Designing a minibinder for a MIP18 family-like protein

The target is a MIP18 family-like domain-containing protein from Chloroflexota.

Target sequence: MSEQLTPATCRDYLRAVIDPEIYQNIVDLGLVYGIEVQPDNAVDVTMTFTTPHCPLGPQIIEDVERVLAGHGAGAVRVHIVWEPMWTPDAMTDDLKRELGILPGEEEEQEPELEIELPPPAPKKKGLLGRIFGR

Starting binder, the first reference: NYSYYERNLDWLAREAKKIKSPKALRIMYRLLKRMARDPGLSPEDRELVEKLLRYYKRKYNRARRRRRR

Predicted starting complex, target first:
Amino acid sequence: MSEQLTPATCRDYLRAVIDPEIYQNIVDLGLVYGIEVQPDNAVDVTMTFTTPHCPLGPQIIEDVERVLAGHGAGAVRVHIVWEPMWTPDAMTDDLKRELGILPGEEEEQEPELEIELPPPAPKKKGLLGRIFGR
Amino acid sequence: NYSYYERNLDWLAREAKKIKSPKALRIMYRLLKRMARDPGLSPEDRELVEKLLRYYKRKYNRARRRRRR
């Protein structure tokens, strides 16, 4: 049986860490950008959050530390980064498929719209980066 | 700051019509609610977040009623 930690096994263990507002695990959300396991069994986790100023960030970090320590990690060091910025595109293909947001989804026609939808990305200069355009 | 949320809001607006499952709609709604509580949200981004919140909430409620669970 394997008792050694690897980046792959650590990633699998981190599926037990749930974002408590989104109710999806941080791996399927795509929040875990990288994992390194050191020779002394320390684990460095590079990750992000879905928004800046996440008030639940410390709880999520604590959960990461607890889960990995429970699987034999020594020191666990969590590095929070904000580049690249997280978007829903970072979700795993399995989650995206479950949510119906991958290309090739066959779907029956759905009824009408009931509220105004923001317009598609306007073809203005877009120098401010907003998709509305001002 | 515009660039901070720009890609997220672009994605949410662009994909809004395609997202049908109640689970997906609930996740996007919760993400938008989390954004709305960010005190650093610009007034322009807040307006967009609020429009998208109304859209996703109504769509989620309709989809949930249709599936009865």

All structures and outcomes here are computed predictions, and no binding was measured.

Step 1. Consider P22L, in binder helix 2. Does it raise, lower, or preserve binding? Prediction: preserves it. The binder shifts position, but neither proline nor leucine makes steady contact with the target. The reference stays.

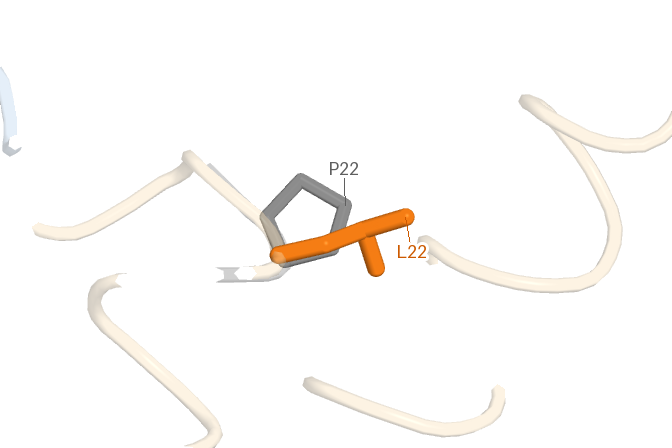
P22L, with the old binder overlaid on the new pose and no target residue close enough to draw; close-ups show old side chains gray, new ones orange and target residues blue. Here and below, any dashes link polar atoms that lie close in one sampled model; the description keeps to bonds found in a majority of the models.

Step 2. Is D10H, in helix 1, enhancing, neutral, or detrimental to affinity? Prediction: neutral. Aspartate has no steady partner, and histidine only grazes target P120 in an altered pose, probably too lightly to matter. The replacement is dropped.

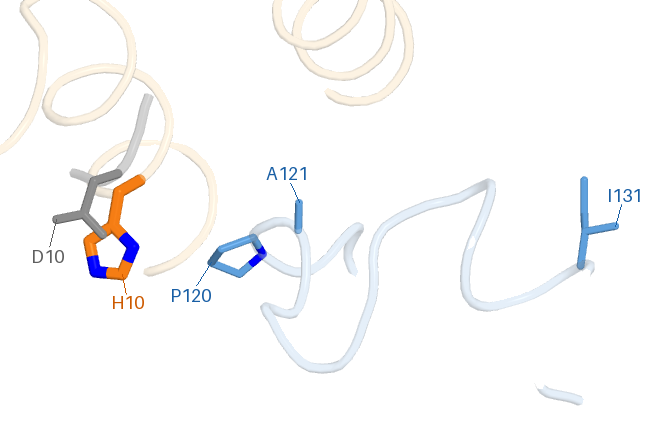
D10H with target P120, A121 and I131.

Step 3. What is the binding outcome of Y55D, in helix 3? Prediction: no meaningful shift. Trading an aromatic ring for a small acid is chemically drastic, and the binder moves, but neither residue holds a target contact here. Y55 stays.

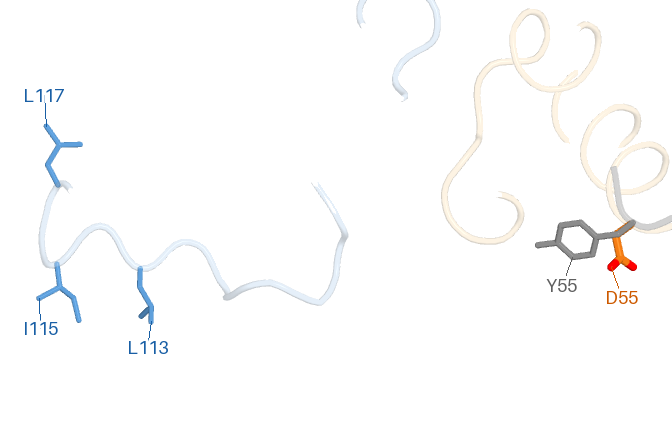
Y55D with target L113, I115 and L117.

Step 4. Consider W11V, in helix 1. Does binding rise, fall, or hold? Prediction: it falls sharply. Tryptophan lies against target P88 and I101 and hydrogen-bonds to D89. Valine retains only P88, and the pose changes. The site appears to need the indole's broad surface, its hydrogen-bond donor, or both. W11 stays.

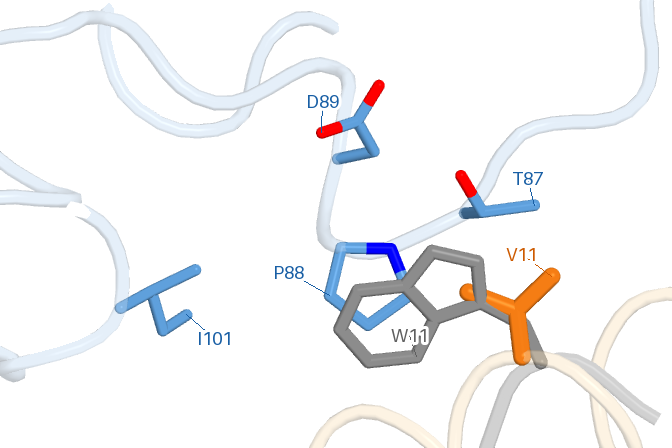
W11V with target T87, P88, D89 and I101.

Step 5. Classify R7D, in helix 1: enhancing, neutral, or detrimental? Prediction: neutral. Both residues merely brush target T87, which may explain why reversing the charge is tolerated. The binder resettles and its W11 loses the hydrogen bond to target D89, suggesting that this bond alone does not explain tryptophan's value. The reference is unchanged.

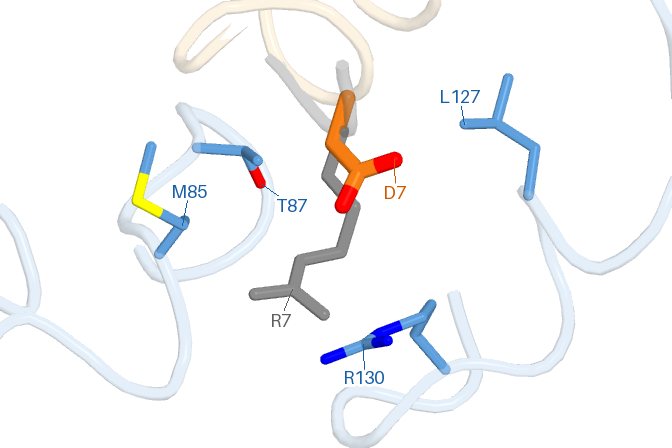
R7D with target M85, T87, L127 and R130.

Step 6. What does L31F, in helix 2, do to binding? Prediction: no meaningful shift. Leucine touches target T50 and W86. In an adjusted pose, phenylalanine keeps W86 and exchanges T50 for I22, L29 and P88, while binder N8 gains packing against W86. This largely nonpolar patch seems to accept either size without rewarding the extra bulk. L31 stays.

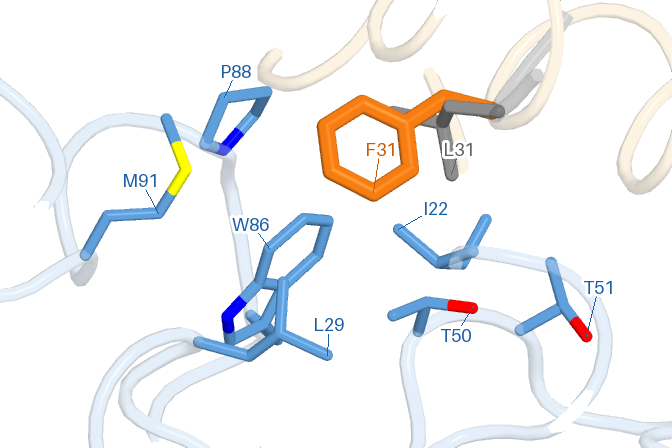
L31F with target I22, L29, T50, W86 and P88.

Step 7. Consider R37Y, in helix 2. Does it raise, lower, or preserve binding? Prediction: lowers it. Arginine forms a salt bridge with target E21, whereas uncharged tyrosine only skims target H53. The binder moves, bringing its R7 against target M85 and its P39 against H53, but these gains apparently cannot repay the lost charge pair. R37 stays.

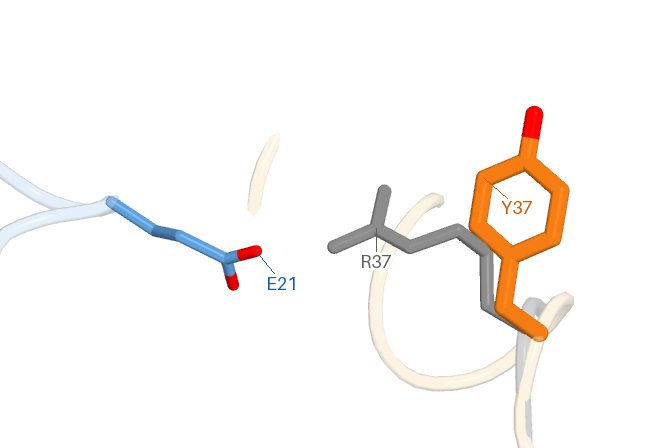
R37Y with target E21.

Step 8. Is S21R, in the loop before helix 2, enhancing, neutral, or detrimental? Prediction: enhancing. Serine hardly reaches target L99. Arginine hydrogen-bonds to the backbone of target R97 and E98 and rests against L99 and G100, while binder K20 picks up target E108. Its long, donor-rich side chain plausibly suits the backbone carbonyls exposed where a target helix ends. S21R joins the reference.

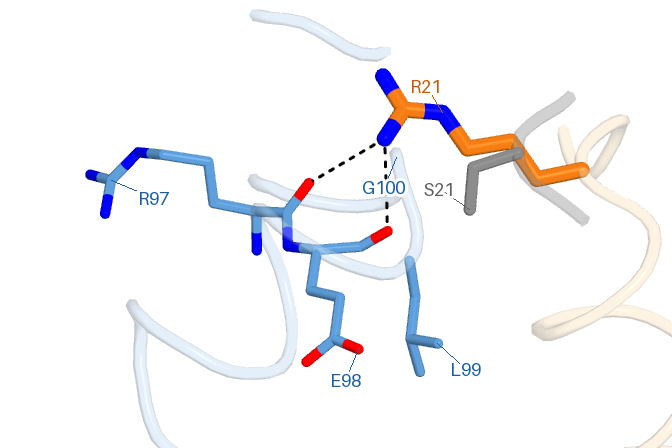
S21R with target R97, E98, L99 and G100.

Step 9. What is the binding outcome of N8Q, in helix 1? Prediction: an improvement. Asparagine hydrogen-bonds to the backbone of target W86 and touches T87. Glutamine, one methylene longer, bonds to the backbone of T50 instead and lies along W86 and T87. Binder Y4 also gains target T51 and W82, and binder K20 meets target Q109. The longer amide seems to bridge two target loops. The reference now carries S21R and N8Q.

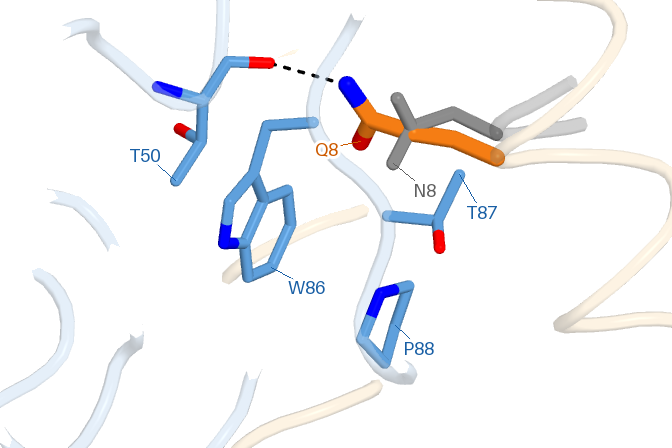
N8Q with target T50, W86, T87 and P88.

Step 10. Consider L48E, in helix 3. Does binding rise, fall, or hold? Prediction: it holds. Leucine's faint contact with target P118 disappears and the pose changes. Binder K20 leaves target Q109, binder R34 leaves target I22, and binder R21 loses a salt bridge it makes in the reference with target E107. These contacts appear dispensable here. L48 stays.

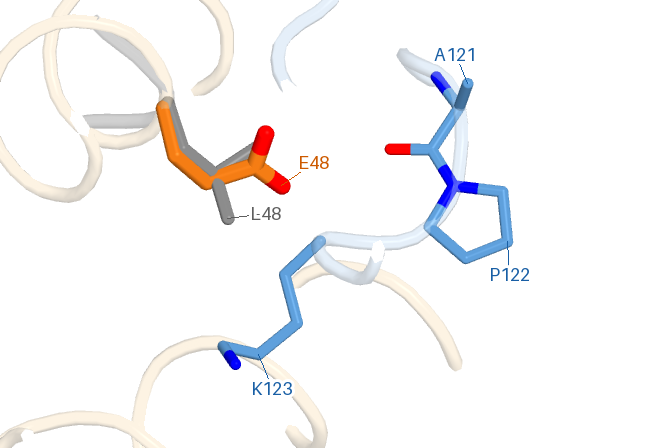
L48E, with the old binder overlaid on the new pose, beside target A121, P122 and K123.

Step 11. Classify E15L, in helix 1: enhancing, neutral, or detrimental? Prediction: detrimental. Neither residue contacts the target steadily, so direct contacts do not explain the result. The cost may be indirect: the binder shifts, its W11 loses the bond to target D89, and its Y4 and K20 leave target T51 and Q109, respectively. E15 stays.

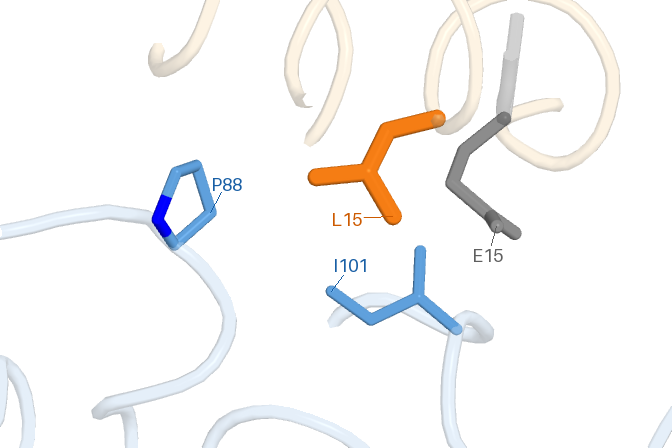
E15L with target P88 and I101.

Step 12. What does P22L, in helix 2, do to binding in the updated reference? Prediction: no meaningful shift. Again, neither residue has a steady target partner. Binder Y4 loses target T51 at no evident cost, and P22 stays.

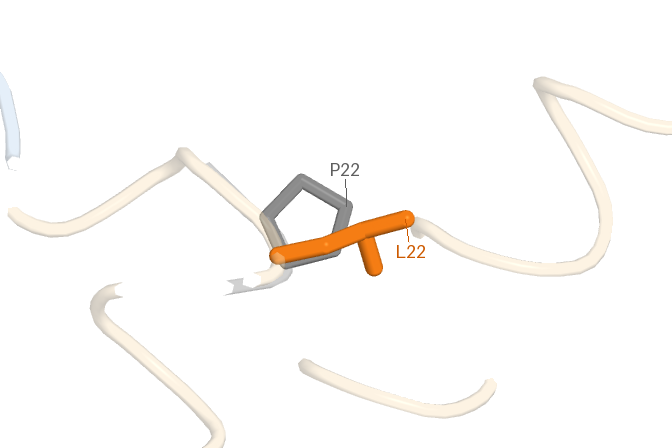
P22L, with the old binder overlaid on the new pose and no target residue near enough to show.

Step 13. Consider R67L, in helix 3. Does it raise, lower, or preserve binding? Prediction: preserves it. Neither side chain engages the target consistently. As the binder moves, its R62 leaves target L113 and its R66 loses a salt bridge with target E110, so this end of the helix probably contributes little. R67 stays.

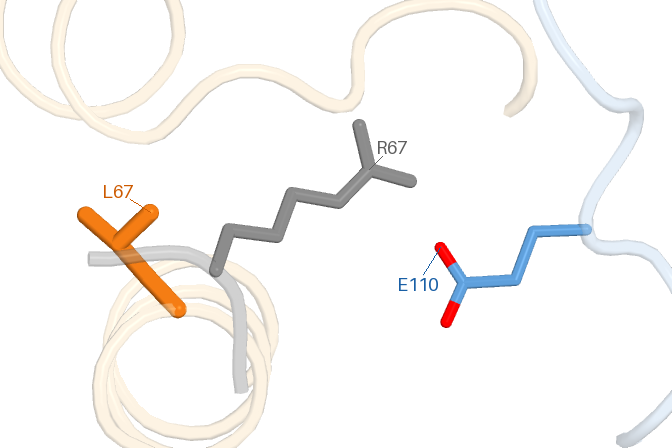
R67L with target E110.

Step 14. Is R34S, in helix 2, enhancing, neutral, or detrimental to affinity? Prediction: detrimental. Arginine forms salt bridges with target D19 and E21, hydrogen-bonds to T50, and lies against E21, I22 and T51. Serine offers only a hydrogen bond to T51, and binder Y4 loses that same threonine. Serine is probably too short to span this polar site. R34 stays.

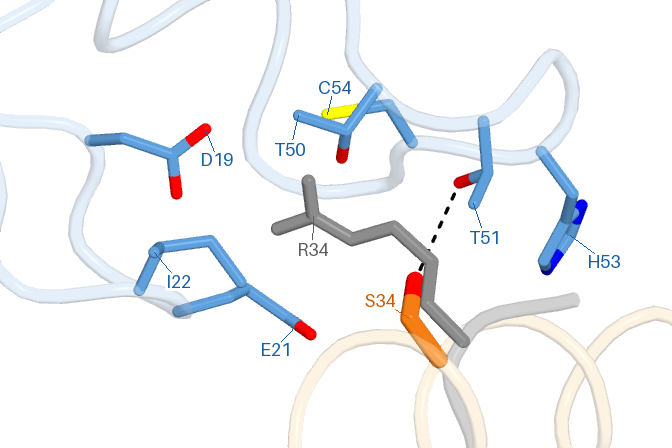
R34S with target D19, E21, I22, T50 and T51.

Step 15. What is the binding outcome of I27V, in helix 2? Prediction: no meaningful shift. Isoleucine nestles against target I22, Q24 and L99, while the smaller valine only brushes these and M91. The binder repositions, and its Y55, R62 and R66 part from target L117, L113 and E110, respectively. Slightly looser nonpolar packing seems tolerable, but I27 stays.

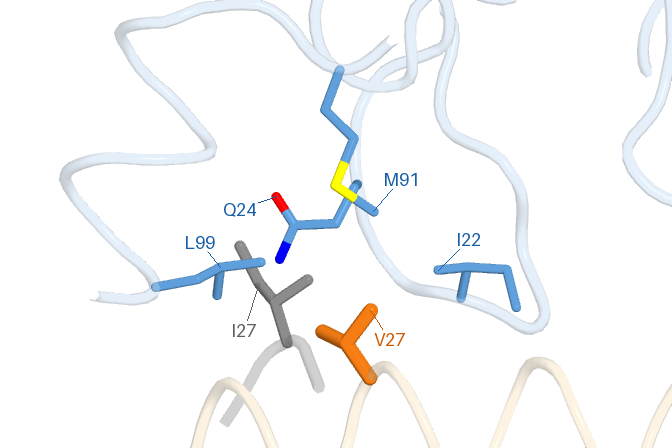
I27V with target I22, Q24, M91 and L99.

Step 16. Consider R37K, in helix 2. Does binding rise, fall, or hold? Prediction: it holds. Lysine keeps the salt bridge with target E21, although binder K20 and I27 lose target Q109 and I22, respectively. Together with step 7, this suggests that positive charge matters more here than arginine's particular shape. The reference keeps R37.

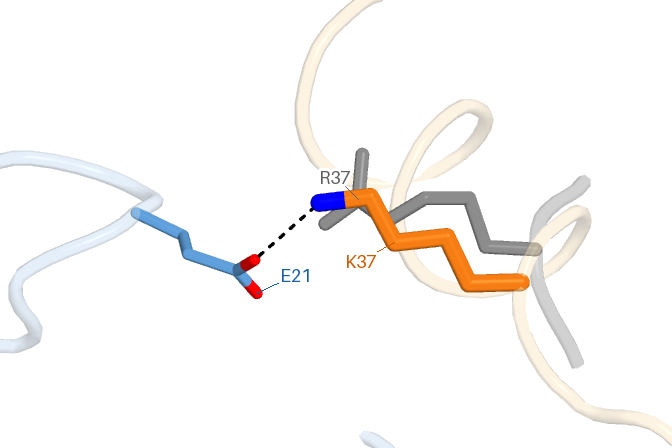
R37K with target E21.

Step 17. Classify R34Q, in helix 2: enhancing, neutral, or detrimental? Prediction: neutral. Glutamine gives up arginine's salt bridges and its contact with target I22, but hydrogen-bonds to E21 and T50 and rests against E21 and T51. In the altered pose, binder Y5 bonds to target T51 and binder P39 meets target H53, while binder Y4, R62 and R66 lose contacts. Set beside serine, glutamine suggests that reach and hydrogen bonding matter more here than charge. R34 stays.

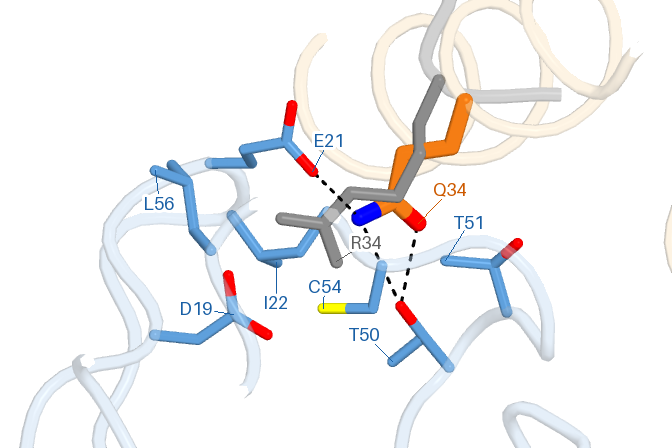
R34Q with target D19, E21, I22, T50 and T51.

Step 18. What does R21P, in the loop before helix 2, do to binding? Prediction: a large reduction. Arginine's bonds to the backbone of target R97 and E98 vanish, as does its salt bridge with E107, and proline only grazes L99 and G100. Binder K20 and I27 also lose target Q109 and I22, respectively. Proline lacks both reach and hydrogen-bond donors, and its rigidity may strain the loop. R21 stays.

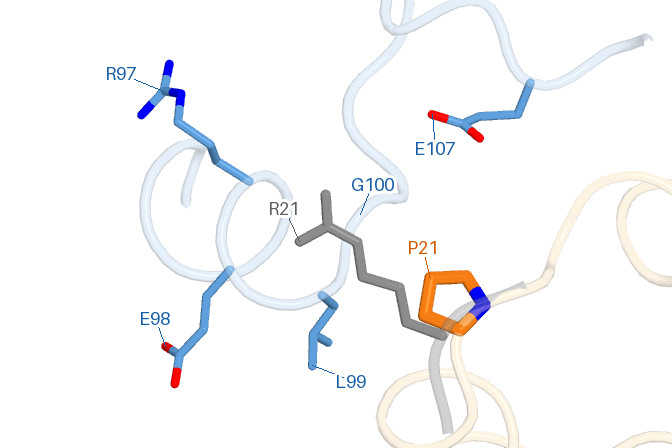
R21P with target R97, E98, L99, G100 and E107.

Step 19. Consider Q8M, in helix 1. Does it raise, lower, or preserve binding? Prediction: lowers it. Methionine still touches target W86 but loses T87 and glutamine's bond to the T50 backbone. Binder Y4 leaves target T51 and W82, and binder W11 trades target I101 for T87. New contacts from binder M28 and P39, to target P88 and H53 respectively, evidently do not compensate. With step 9, this suggests that the site needs both length and an amide. Q8 stays.

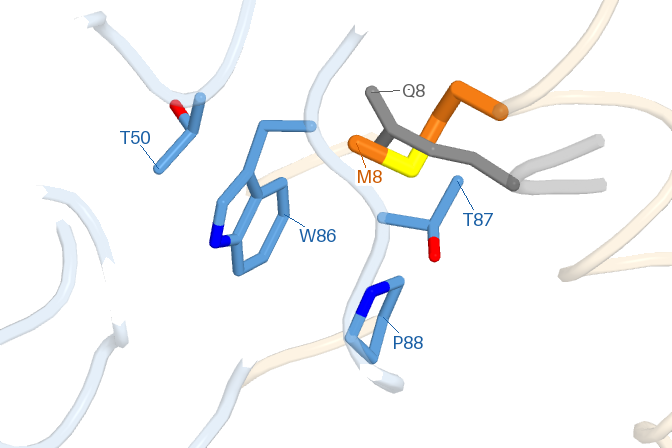
Q8M with target T50, W86, T87 and P88.

The best design combines S21R and N8Q. It is predicted to bind far better than the starting binder, and its interface is modelled with confidence.

Final sequence: NYSYYERQLDWLAREAKKIKRPKALRIMYRLLKRMARDPGLSPEDRELVEKLLRYYKRKYNRARRRRRR

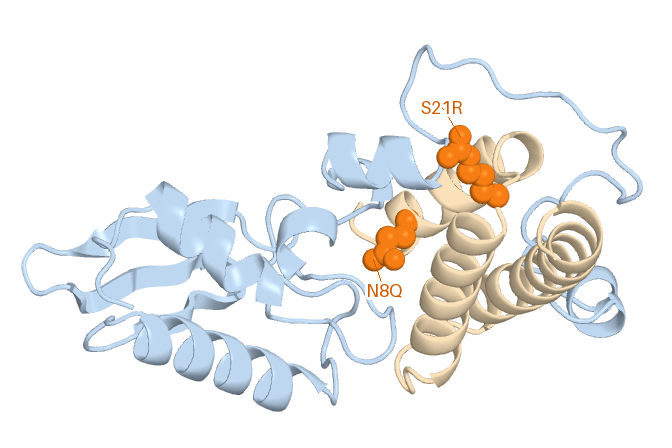
The final complex, with the target pale blue, the binder pale orange and the changed side chains, Q8 and R21, as orange spheres.

The predictions favor an interface carried by binder positions 8, 11, 21, 34 and 37. Position 8 suits a long amide that reaches the target's T50 backbone, and position 11 a broad aromatic against target P88 and I101. Position 21 favors arginine, bonding to the backbone of target R97 and E98. Beside target E21, position 34 needs a long hydrogen-bonding side chain, arginine or glutamine, and position 37 a positive charge. Binder positions 27 and 31 accept modest changes in hydrophobic size, and the replacements tried in helix 3 make little predicted difference.

The predictions argue against shrinking binder residues 11 or 34, removing the amide at 8 or the charge at 37, and placing proline at 21. They also disfavor leucine at 15, even though that position has no steady contact with the target.